Scientist: The target is a DUF4468 domain-containing protein from Flavobacterium: MKKIFIALLLFISTITLAQDKKSLEEGATKMYNYTVNAEYDKLLDITYPKIFTLIPKEKMLQAFESMVDNEQTTIKMLDEAPNFKYGAITKVEDGYYCIIDHDLAMEMTFKEAIPKDQSEMVVNLMKKRLETDKVIFDPEKNSITVHKRAQVIAIANKLSNNKWTYINNDKNSPYVKMLLNESVRTKLGL

The starting antibody Fv, numbered sequentially along each chain, is: VH: EVQLQQSGPELVKPGASVKMSCKASGYDIAAYSMHWVKQKPGQGLEWIGYILESRGTIKYNEKFKGKATLTSDKSSSTAYMELSSLASEDSAVYYCARHVVLYQAFYWGQGTLVTVSA VL: NIMMTQSPSSLAVSAGEKVTMSCKSSQSLFIFFNFKNYLAWYQQKPGQSPKLLIYWVDNRFSGVPDRFTGSGSGTDFTLTISSVQAEDLAVYYCHQNWQSSTFGGGTKLEIK

Predicted structure:
């Protein structure tokens, strides 16, 4: 009886680990699909909840909507393979963390004409700002297509009810420092 | 090279309307948005709205809906703003400003002073 | 709407001193894709219209002296004048224009 109970507990733990990795990858795929399909309400449902103490969910949704259709541009995320690369699932204190790299492709269409004699300068500013050389201007569409690698942090801890949730890692943003304590950032190389 | 020449100062009575102009040279005004900005004496800058004729777009700051009306005329290369139902708080300098995609910023006209006086 | 908050509202310095002024936006960037704000700085001298000083956060407009430096990211942006000159007497405004153009309240620079 005692050995059977111990074996069942070990089996349950093994299943939990497999589901954590499987659920991580399923969540990353959902995150990408919600982004490409502009399903921002669903994207926010799998976002690390601590961000909402900094920015209310309604304001975050408005920010997504204004980003993809603003006074300067419309932005369309291109449905291309994300090519996920998963780092090690790392335990820090009572939480689990994973760095995920993925491809990102988007088309930015400008509402005002970009003169041909200025297009090279706009492209070069965009390359510098987005830290990628893969920026191409299409004069017929008045658009710029951008390809780059992006990074997200997957987080499963007490605040997320031990479910995988996601945030962007942008080294120029203050939010990673505000959302993750130093021990987590140090262990992940952040 | 790009120049914005605004119409001269206006002295108007409460309740009246005024229509000011912004003549652009050196570019096609239909292809770029023309913005309008209010500045009361000794105060900051307050965005009114813009017109982008090539896309048929006019957008107003909610505060100025019903107060300001933006139009443009490609053939004369001139943008216009009309202010209605003038009151003392409408006394200000009004700027037209051309948005430039390369800079994502404004080139400004010299301003039109509007004084509302009984 | 994005609110822009500038500080200080005014300051007075001697010629040759270093000046730093701050601009903070109420809204910053996004979970999965993070564009830098299209942030500009304008200089408005007494009796004049605003003139473009800095664009795209940290690029000097043509003819702007190299003593003017823009910096920042996310929600926090800074204009620095490394050695203030008498002709720098002006009000300085920050400006975002990716959502319904908004300006900071301005920083008035006076030279003692």
């Amino acid at each position: 009886m005692k050995k059977i109970f111990i074996a069942l507990l070990l089996f349950i733990s093994t299943i939990t680990l497999a589901q954590d990795k499987k659920s991580l990858e399923e969540g990353a795929t959902k995150m990408y699909n919600y982004t490409v399909n502009a399903e921002y309400d669903k994207l926010l449902d799998i976002t690390y909840p601590k961000i909402f103490t900094l920015i209310p969910k309604e304001k975050m949704l408005q920010a997504f909507e204004s980003m993809v259709d603003n006074e300067q541009t419309t932005i369309k995320m291109l449905d291309e393979a994300p090519n996920f690369k998963y780092g090690a699932i790392t335990k820090v204190e009572d939480g689990y963390y994973c760095i995920i790299d993925h491809d990102l492709a988007m088309e930015m269409t400008f509402k005002e004409a970009i003169p041909k004699d200025q297009s090279e300068m706009v492209v070069n500013l965009m390359k510098k700002r987005l830290e990628t050389d893969k920026v191409i201007f299409d004069p017929e569409k008045n658009s710029i297509t951008v390809h780059k690698r992006a990074q997200v942090i997957a987080i499963a801890n007490k605040l997320s009810n031990n479910k995988w949730t996601y945030i962007n890692n942008d080294k120029n943003s203050p939010y990673v420092k505000m959302l993750l304590n130093e021990s987590v950032r140090t262990k992940l190389g952040l | 090279e790009v120049q914005l020449q605004q119409s001269g100062p206006e002295l108007v009575k409460p309740g009246a309307s005024v229509k000011m102009s912004c003549k652009a040279s050196g570019y096609d005004i239909a292809a770029y948005s023309m913005h309008w900005v209010k500045q009361k004496p000794g105060q900051g800058l307050e965005w009114i709205g813009y017109i982008l004729e090539s896309r048929g777009t006019i957008k107003y700051n909610e505060k100025f809906k019903g107060k300001a009306t933006l139009t443009s005329d490609k053939s004369s290369s001139t943008a216009y703003m009309e202010l209605s139902s003038l009151a003392s708080e409408d006394s200000a300098v009004y700027y037209c400003a051309r948005h430039v995609v390369l800079y994502q910023a404004f080139y400004w006209g010299q301003g039109t002073l509007v004084t509302v006086s009984a | 709407n994005i609110m822009m908050t500038q500080s200080p509202s005014s300051l007075a310095v001697s010629a040759g001193e270093k000046v730093t002024m701050s601009c903070k936006s109420s809204q910053s960037l996004f979970i999965f894709f993070n564009f830098k704000n299209y942030l500009a700085w304008y200089q408005q001298k007494p009796g004049q219209s605003p003139k473009l000083l800095i664009y795209w956060v940290d690029n000097r407009f043509s003819g702007v002296p190299d003593r003017f430096t823009g910096s920042g990211s996310g929600t926090d942006f800074t204009l620095t004048i490394s050695s203030v000159q008498a002709e720098d007497l002006a009000v300085y405004y920050c400006h975002q224009n990716w959502q319904s153009s908004t300006f900071g309240g301005g920083t008035k620079l006076e030279i003692k």

Colleague: Structures and outcomes alike are computed predictions, with no experimental confirmation.

Scientist: What does heavy-chain V101L with light-chain F33S+K36R+Y55D do?

Colleague: V101 packs against target F110, E112 and I114, F33 against M67, L104 and M106, and Y55 against L125; K36 grazes R129 and N172. The design ranks far lower, with no reliable pose. Losing aromatic packing may hurt, but no mutation can be singled out.

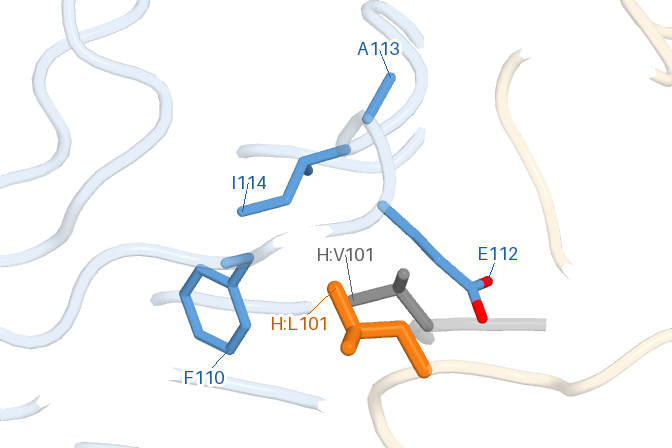
Heavy-chain V101L near target F110, E112 and I114, with the old side chain gray, the new orange and target residues blue. In every panel, a dashed line is a polar contact in that particular model; the text counts only contacts that most of the models share.

Scientist: And light-chain F35R+Q99D?

Colleague: F35 rests on hydrophobic target I75, M106, M108 and L130, while Q99 hydrogen-bonds to S66. The modelled interface deteriorates sharply. Without a dependable pose, either new charge could be responsible.

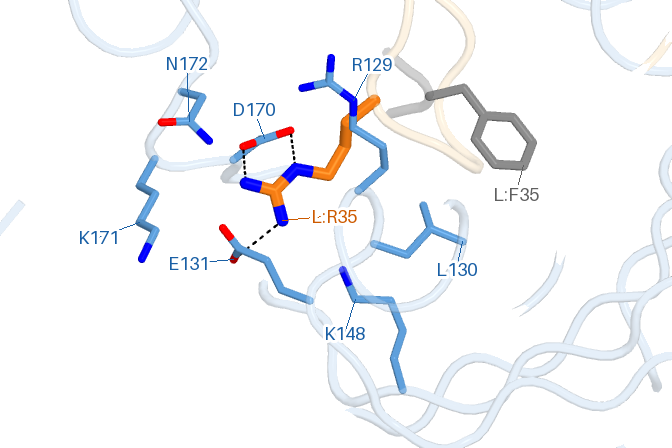
Light-chain F35R near target R129, E131 and D170.

Scientist: Suppose light-chain F35R goes with heavy-chain S33T?

Colleague: S33 hydrogen-bonds to target E112. This ranks lower than the start. T33 keeps that bonding, and R35 forms salt bridges with target E131 and D170, though near positive K148. The pose shifts, and the new bridges apparently don't repay the lost hydrophobic packing.

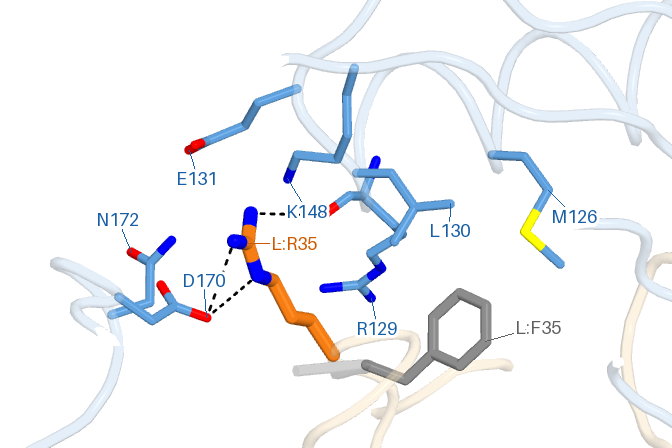
Light-chain F35R with target E131, K148 and D170.

Scientist: What about heavy-chain H99L with light-chain F33L?

Colleague: H99, in CDR-H3, hydrogen-bonds to target Q72 and E112; F33 lies on the M67 patch. The pair is predicted to destabilize the complex severely, leaving no trustworthy pose. Leucine cannot make histidine's hydrogen bonds, which may contribute.

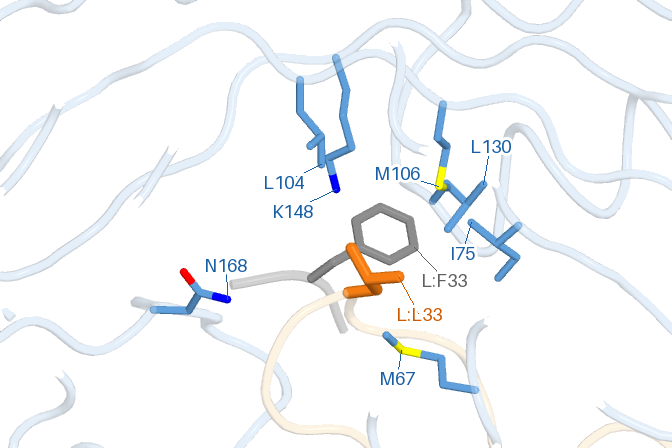
Light-chain F33L near target M67, L104 and M106.

Scientist: And light-chain F35R+K36L?

Colleague: In CDR-L1, F35 has its hydrophobic contacts and K36 only brushes target R129 and N172. The modelled interface improves, making this the reference. In a shifted pose, R35 bridges to target E131 and D170, and L36 packs on M126 and R129. Since F35R fared worse with other partners, leucine probably helps, adding packing and removing a positive charge beside R129.

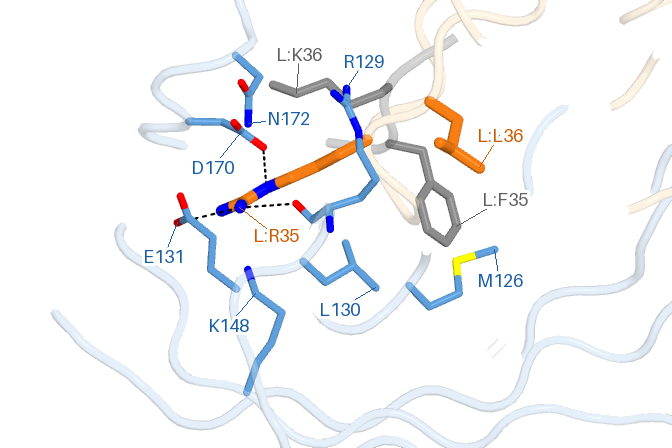
Light-chain F35R+K36L with target M126, R129, E131 and D170.

Scientist: How about heavy-chain A31M with light-chain R35K?

Colleague: A31 makes a backbone hydrogen bond with target A113; R35 has its salt bridges and a bond to R129's backbone. The ranking is essentially unchanged, so the reference stays. M31 packs on A113, while K35 keeps the D170 bridge but loses E131. Lysine seems tolerable, unless methionine masks a cost.

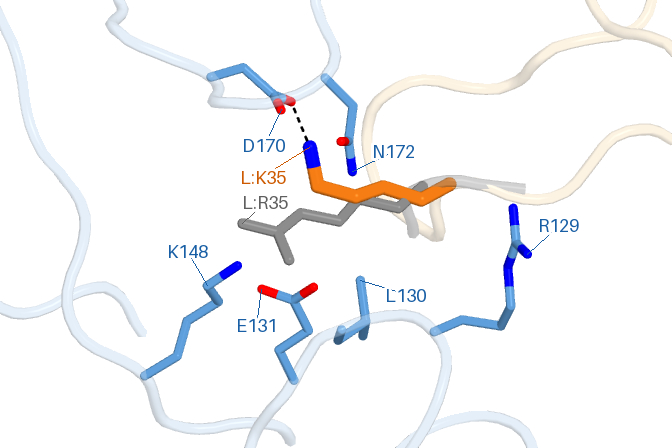
Light-chain R35K near target E131 and D170.

Scientist: What comes of heavy-chain S33T with light-chain F33N?

Colleague: S33 bonds to target E112, and F33 now lies against F64, M67, V68, I75 and M77. The modelled interaction gets stronger, and both mutations carry forward. T33 bonds as serine did, while N33 hydrogen-bonds to target M67's backbone and packs on I75. That polar anchor may replace the ring's packing, though neither mutation is isolated.

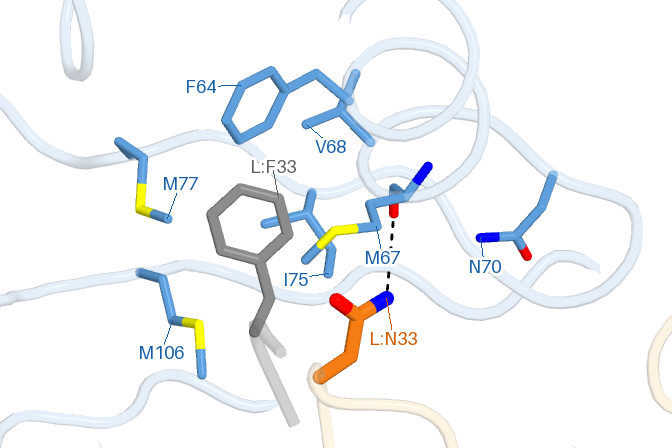
Light-chain F33N with target F64, M67 and I75.

Scientist: And light-chain N97S+Q99D, in CDR-L3?

Colleague: N97 has a backbone hydrogen bond with target Q72, and Q99 grazes E71. It ranks far below the reference. S97 retains the bond, but D99 puts a negative charge beside E71, so repulsion is the likely cause.

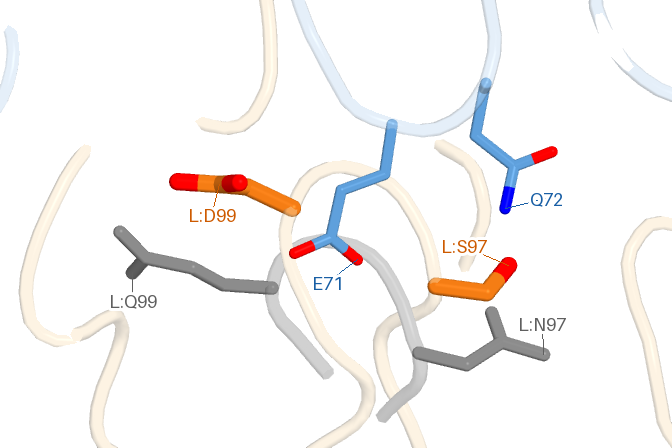
Light-chain N97S+Q99D with target E71 and Q72.

Scientist: What about heavy-chain Y50I with light-chain L36G?

Colleague: Y50 hardly reaches target E71; L36 packs on L125 and R129. The modelled interaction gets weaker. I50 gains contact with E71, but G36 only skims R129, suggesting the leucine's packing against that helix matters.

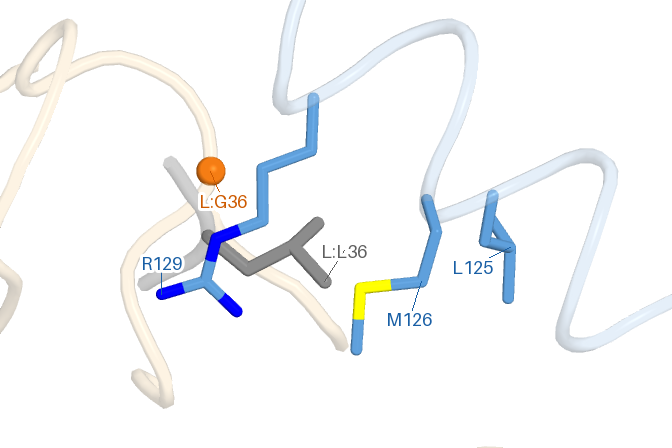
Light-chain L36G near target L125, M126 and R129.

Scientist: Take heavy-chain Y32W+R55W with light-chain R35M+W56N.

Colleague: Y32 contacts target A113 and P115, R55 contacts K111, W56 contacts L125, and R35 bridges to E131 and D170. The modelled interface deteriorates badly, and no credible pose emerges. Methionine cannot form salt bridges, but the other mutations could matter as much.

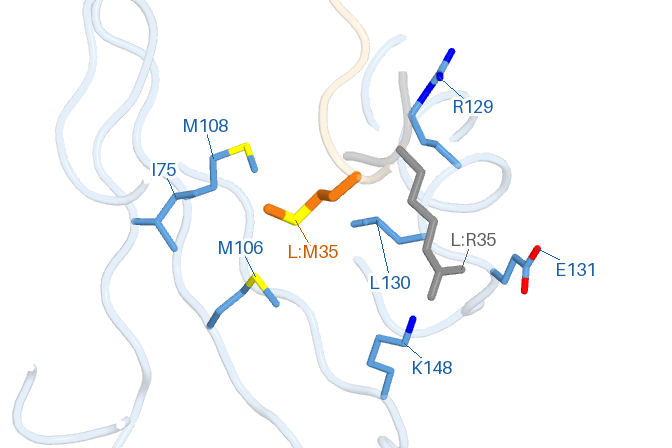
Light-chain R35M near target M108, L130 and E131.

Scientist: And heavy-chain V100I+V101R with light-chain L36K+S100R?

Colleague: V100 grazes target E112 and Q118, V101 sits against F110, E112 and I114, L36 packs on L125 and R129, and S100 hydrogen-bonds to E71. This ranks much lower, with no reliable pose. Putting charges where valine and leucine packed is plausibly costly.

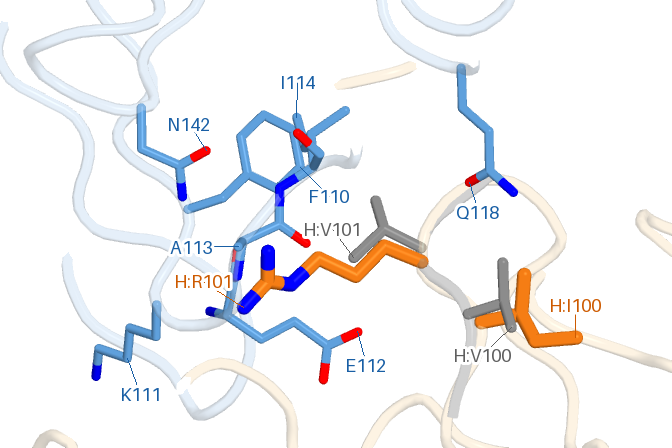
Heavy-chain V100I+V101R overlaid on the reference pose, near target F110, E112 and I114.

Scientist: How does heavy-chain V100Y with light-chain R35H fare?

Colleague: V100 has only glancing contacts, whereas R35 pairs with target E131 and D170. These are predicted to destabilize the complex greatly. Y100 finds no steady partner, and H35 hydrogen-bonds to D170 without salt bridges. Shorter, mostly neutral histidine probably substitutes poorly for arginine, though tyrosine may share the blame.

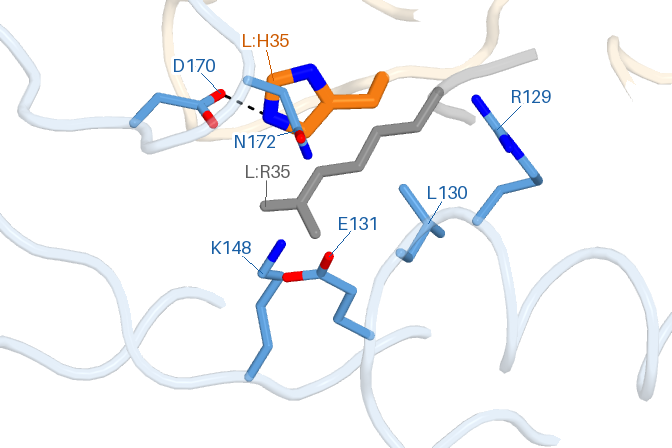
Light-chain R35H near target E131 and D170.

Scientist: What about heavy-chain A31L with light-chain N97S+W98Y+S100G?

Colleague: A31 bonds to target A113, N97 and W98 to Q72, and S100 to E71, all through their backbones. W98 also packs on N70 and Q72, and S100's side chain bonds to E71. The design ranks higher and becomes the reference. The backbone bonds survive, L31 adds packing on A113, and Y98 still leans on Q72. Smaller side chains may help CDR-L3 settle, but the credit can't be divided.

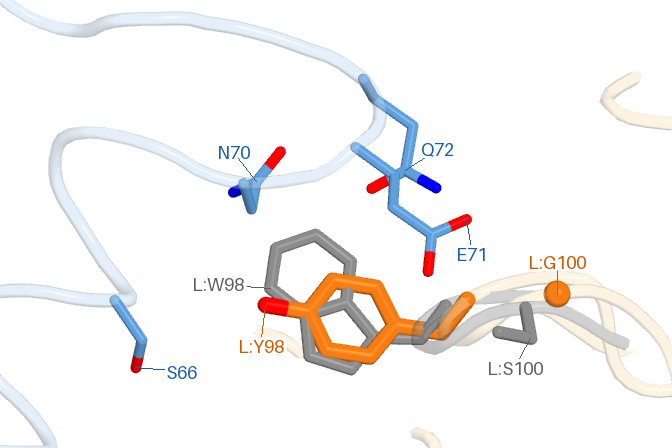
Light-chain W98Y+S100G with target N70, E71 and Q72.

Scientist: And light-chain F32L+Q99D?

Colleague: F32 just brushes target M67, as Q99 does E71. The modelled interaction gets much weaker. L32 packs on target D170, D99 sits by negative E71, and light-chain Y98 loses hold of Q72. Repulsion again seems likely.

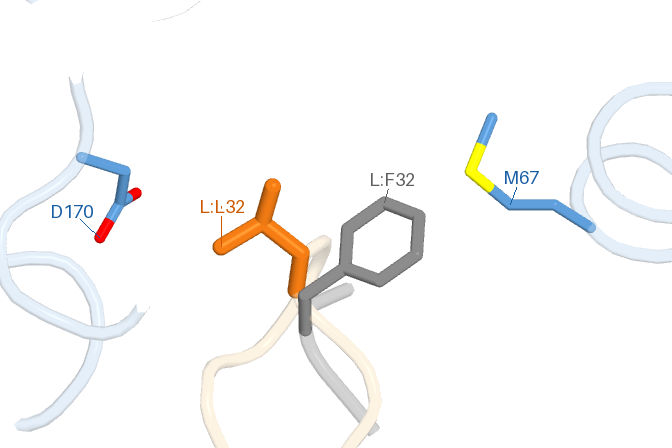
Light-chain F32L near target M67 and D170.

Scientist: Consider heavy-chain T33S with light-chain F32V+L36F+Y98G.

Colleague: T33 bonds to target E112, F32 grazes M67, L36 packs on L125 and R129, and Y98 holds Q72. The modelled interface deteriorates greatly. S33 keeps its bonding and F36 packs more widely, but V32 has no steady contact, G98 nearly loses Q72, and light-chain N33 releases M67 and I75. Those losses probably outweigh the added packing.

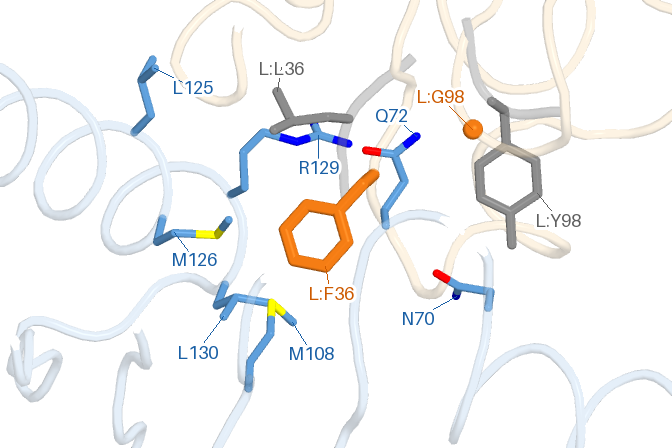
Light-chain L36F+Y98G near target Q72, M126 and R129.

Scientist: What of heavy-chain G56N with light-chain Q99D?

Colleague: G56 has no steady target contact; Q99 skims E71. It ranks far lower. N56 stays off the target too, pointing to D99's charge beside E71 as the likelier cause.

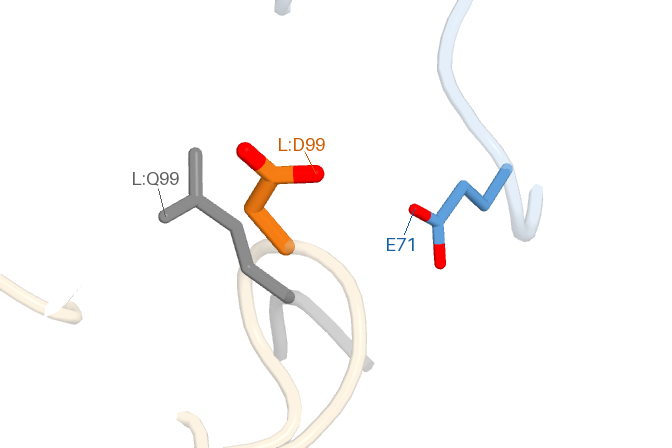
Light-chain Q99D beside target E71.

Scientist: And light-chain N59D+Q99D?

Colleague: N59, in CDR-L2, makes no lasting target contact, and Q99 borders E71. The pair is predicted to destabilize the complex strongly. D59 gains a salt bridge with target R129, which apparently can't offset placing D99 next to E71.

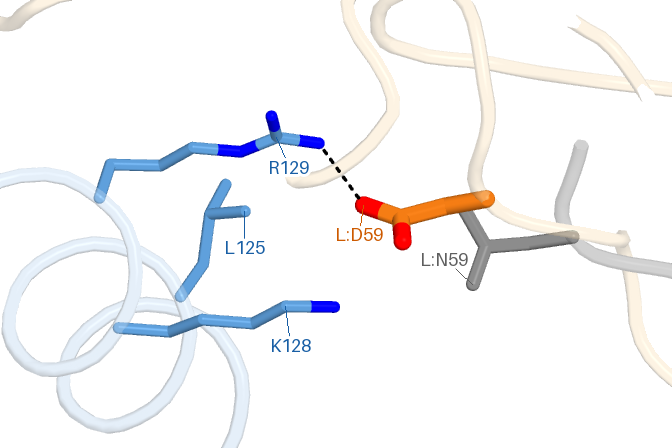
Light-chain N59D near target K128 and R129.

Scientist: Which design is best overall?

Colleague: The one carrying heavy-chain A31L+S33T and light-chain F33N+F35R+K36L+N97S+W98Y+S100G. It ranks far above the start, with a confidently predicted interface: VH: EVQLQQSGPELVKPGASVKMSCKASGYDIALYTMHWVKQKPGQGLEWIGYILESRGTIKYNEKFKGKATLTSDKSSSTAYMELSSLASEDSAVYYCARHVVLYQAFYWGQGTLVTVSA VL: NIMMTQSPSSLAVSAGEKVTMSCKSSQSLFIFNNRLNYLAWYQQKPGQSPKLLIYWVDNRFSGVPDRFTGSGSGTDFTLTISSVQAEDLAVYYCHQSYQGSTFGGGTKLEIK

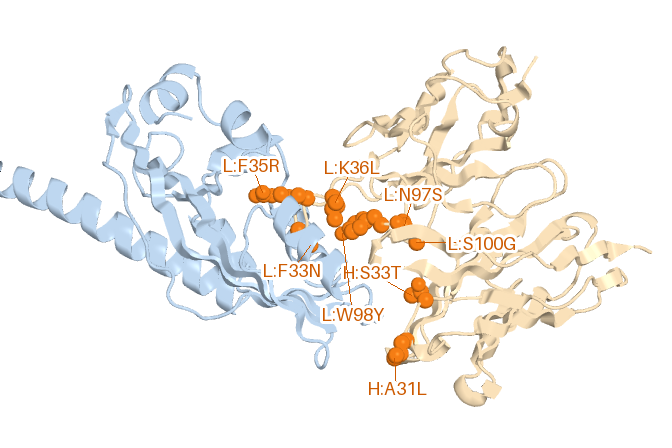
The final complex, target pale blue and binder pale orange, with side chains that differ from the start as orange spheres.

Scientist: So what does this target want from a binder?

Colleague: On the heavy chain, the predictions favor hydrogen-bond donors at 33 and 99 for target E112, with L31 and Y32 against A113. Hydrophobic V101 and L102 cover target F110, I114, M121 and V122, and K59 pairs with E71.

On the light chain, they favor asparagine at 33 for target M67's backbone, and a long positive side chain at 35 near E131 and D170, together with leucine at 36 against L125 and R129. CDR-L3 should keep its backbone bonds to target E71 and Q72, with an aromatic at 98.

Above all, avoid aspartate at light-chain 99, beside target E71: every design carrying it ranks far lower. Glycine at light-chain 36 or 98 and replacing heavy-chain H99 or V101 also look unfavorable, though those changes only appear in combination.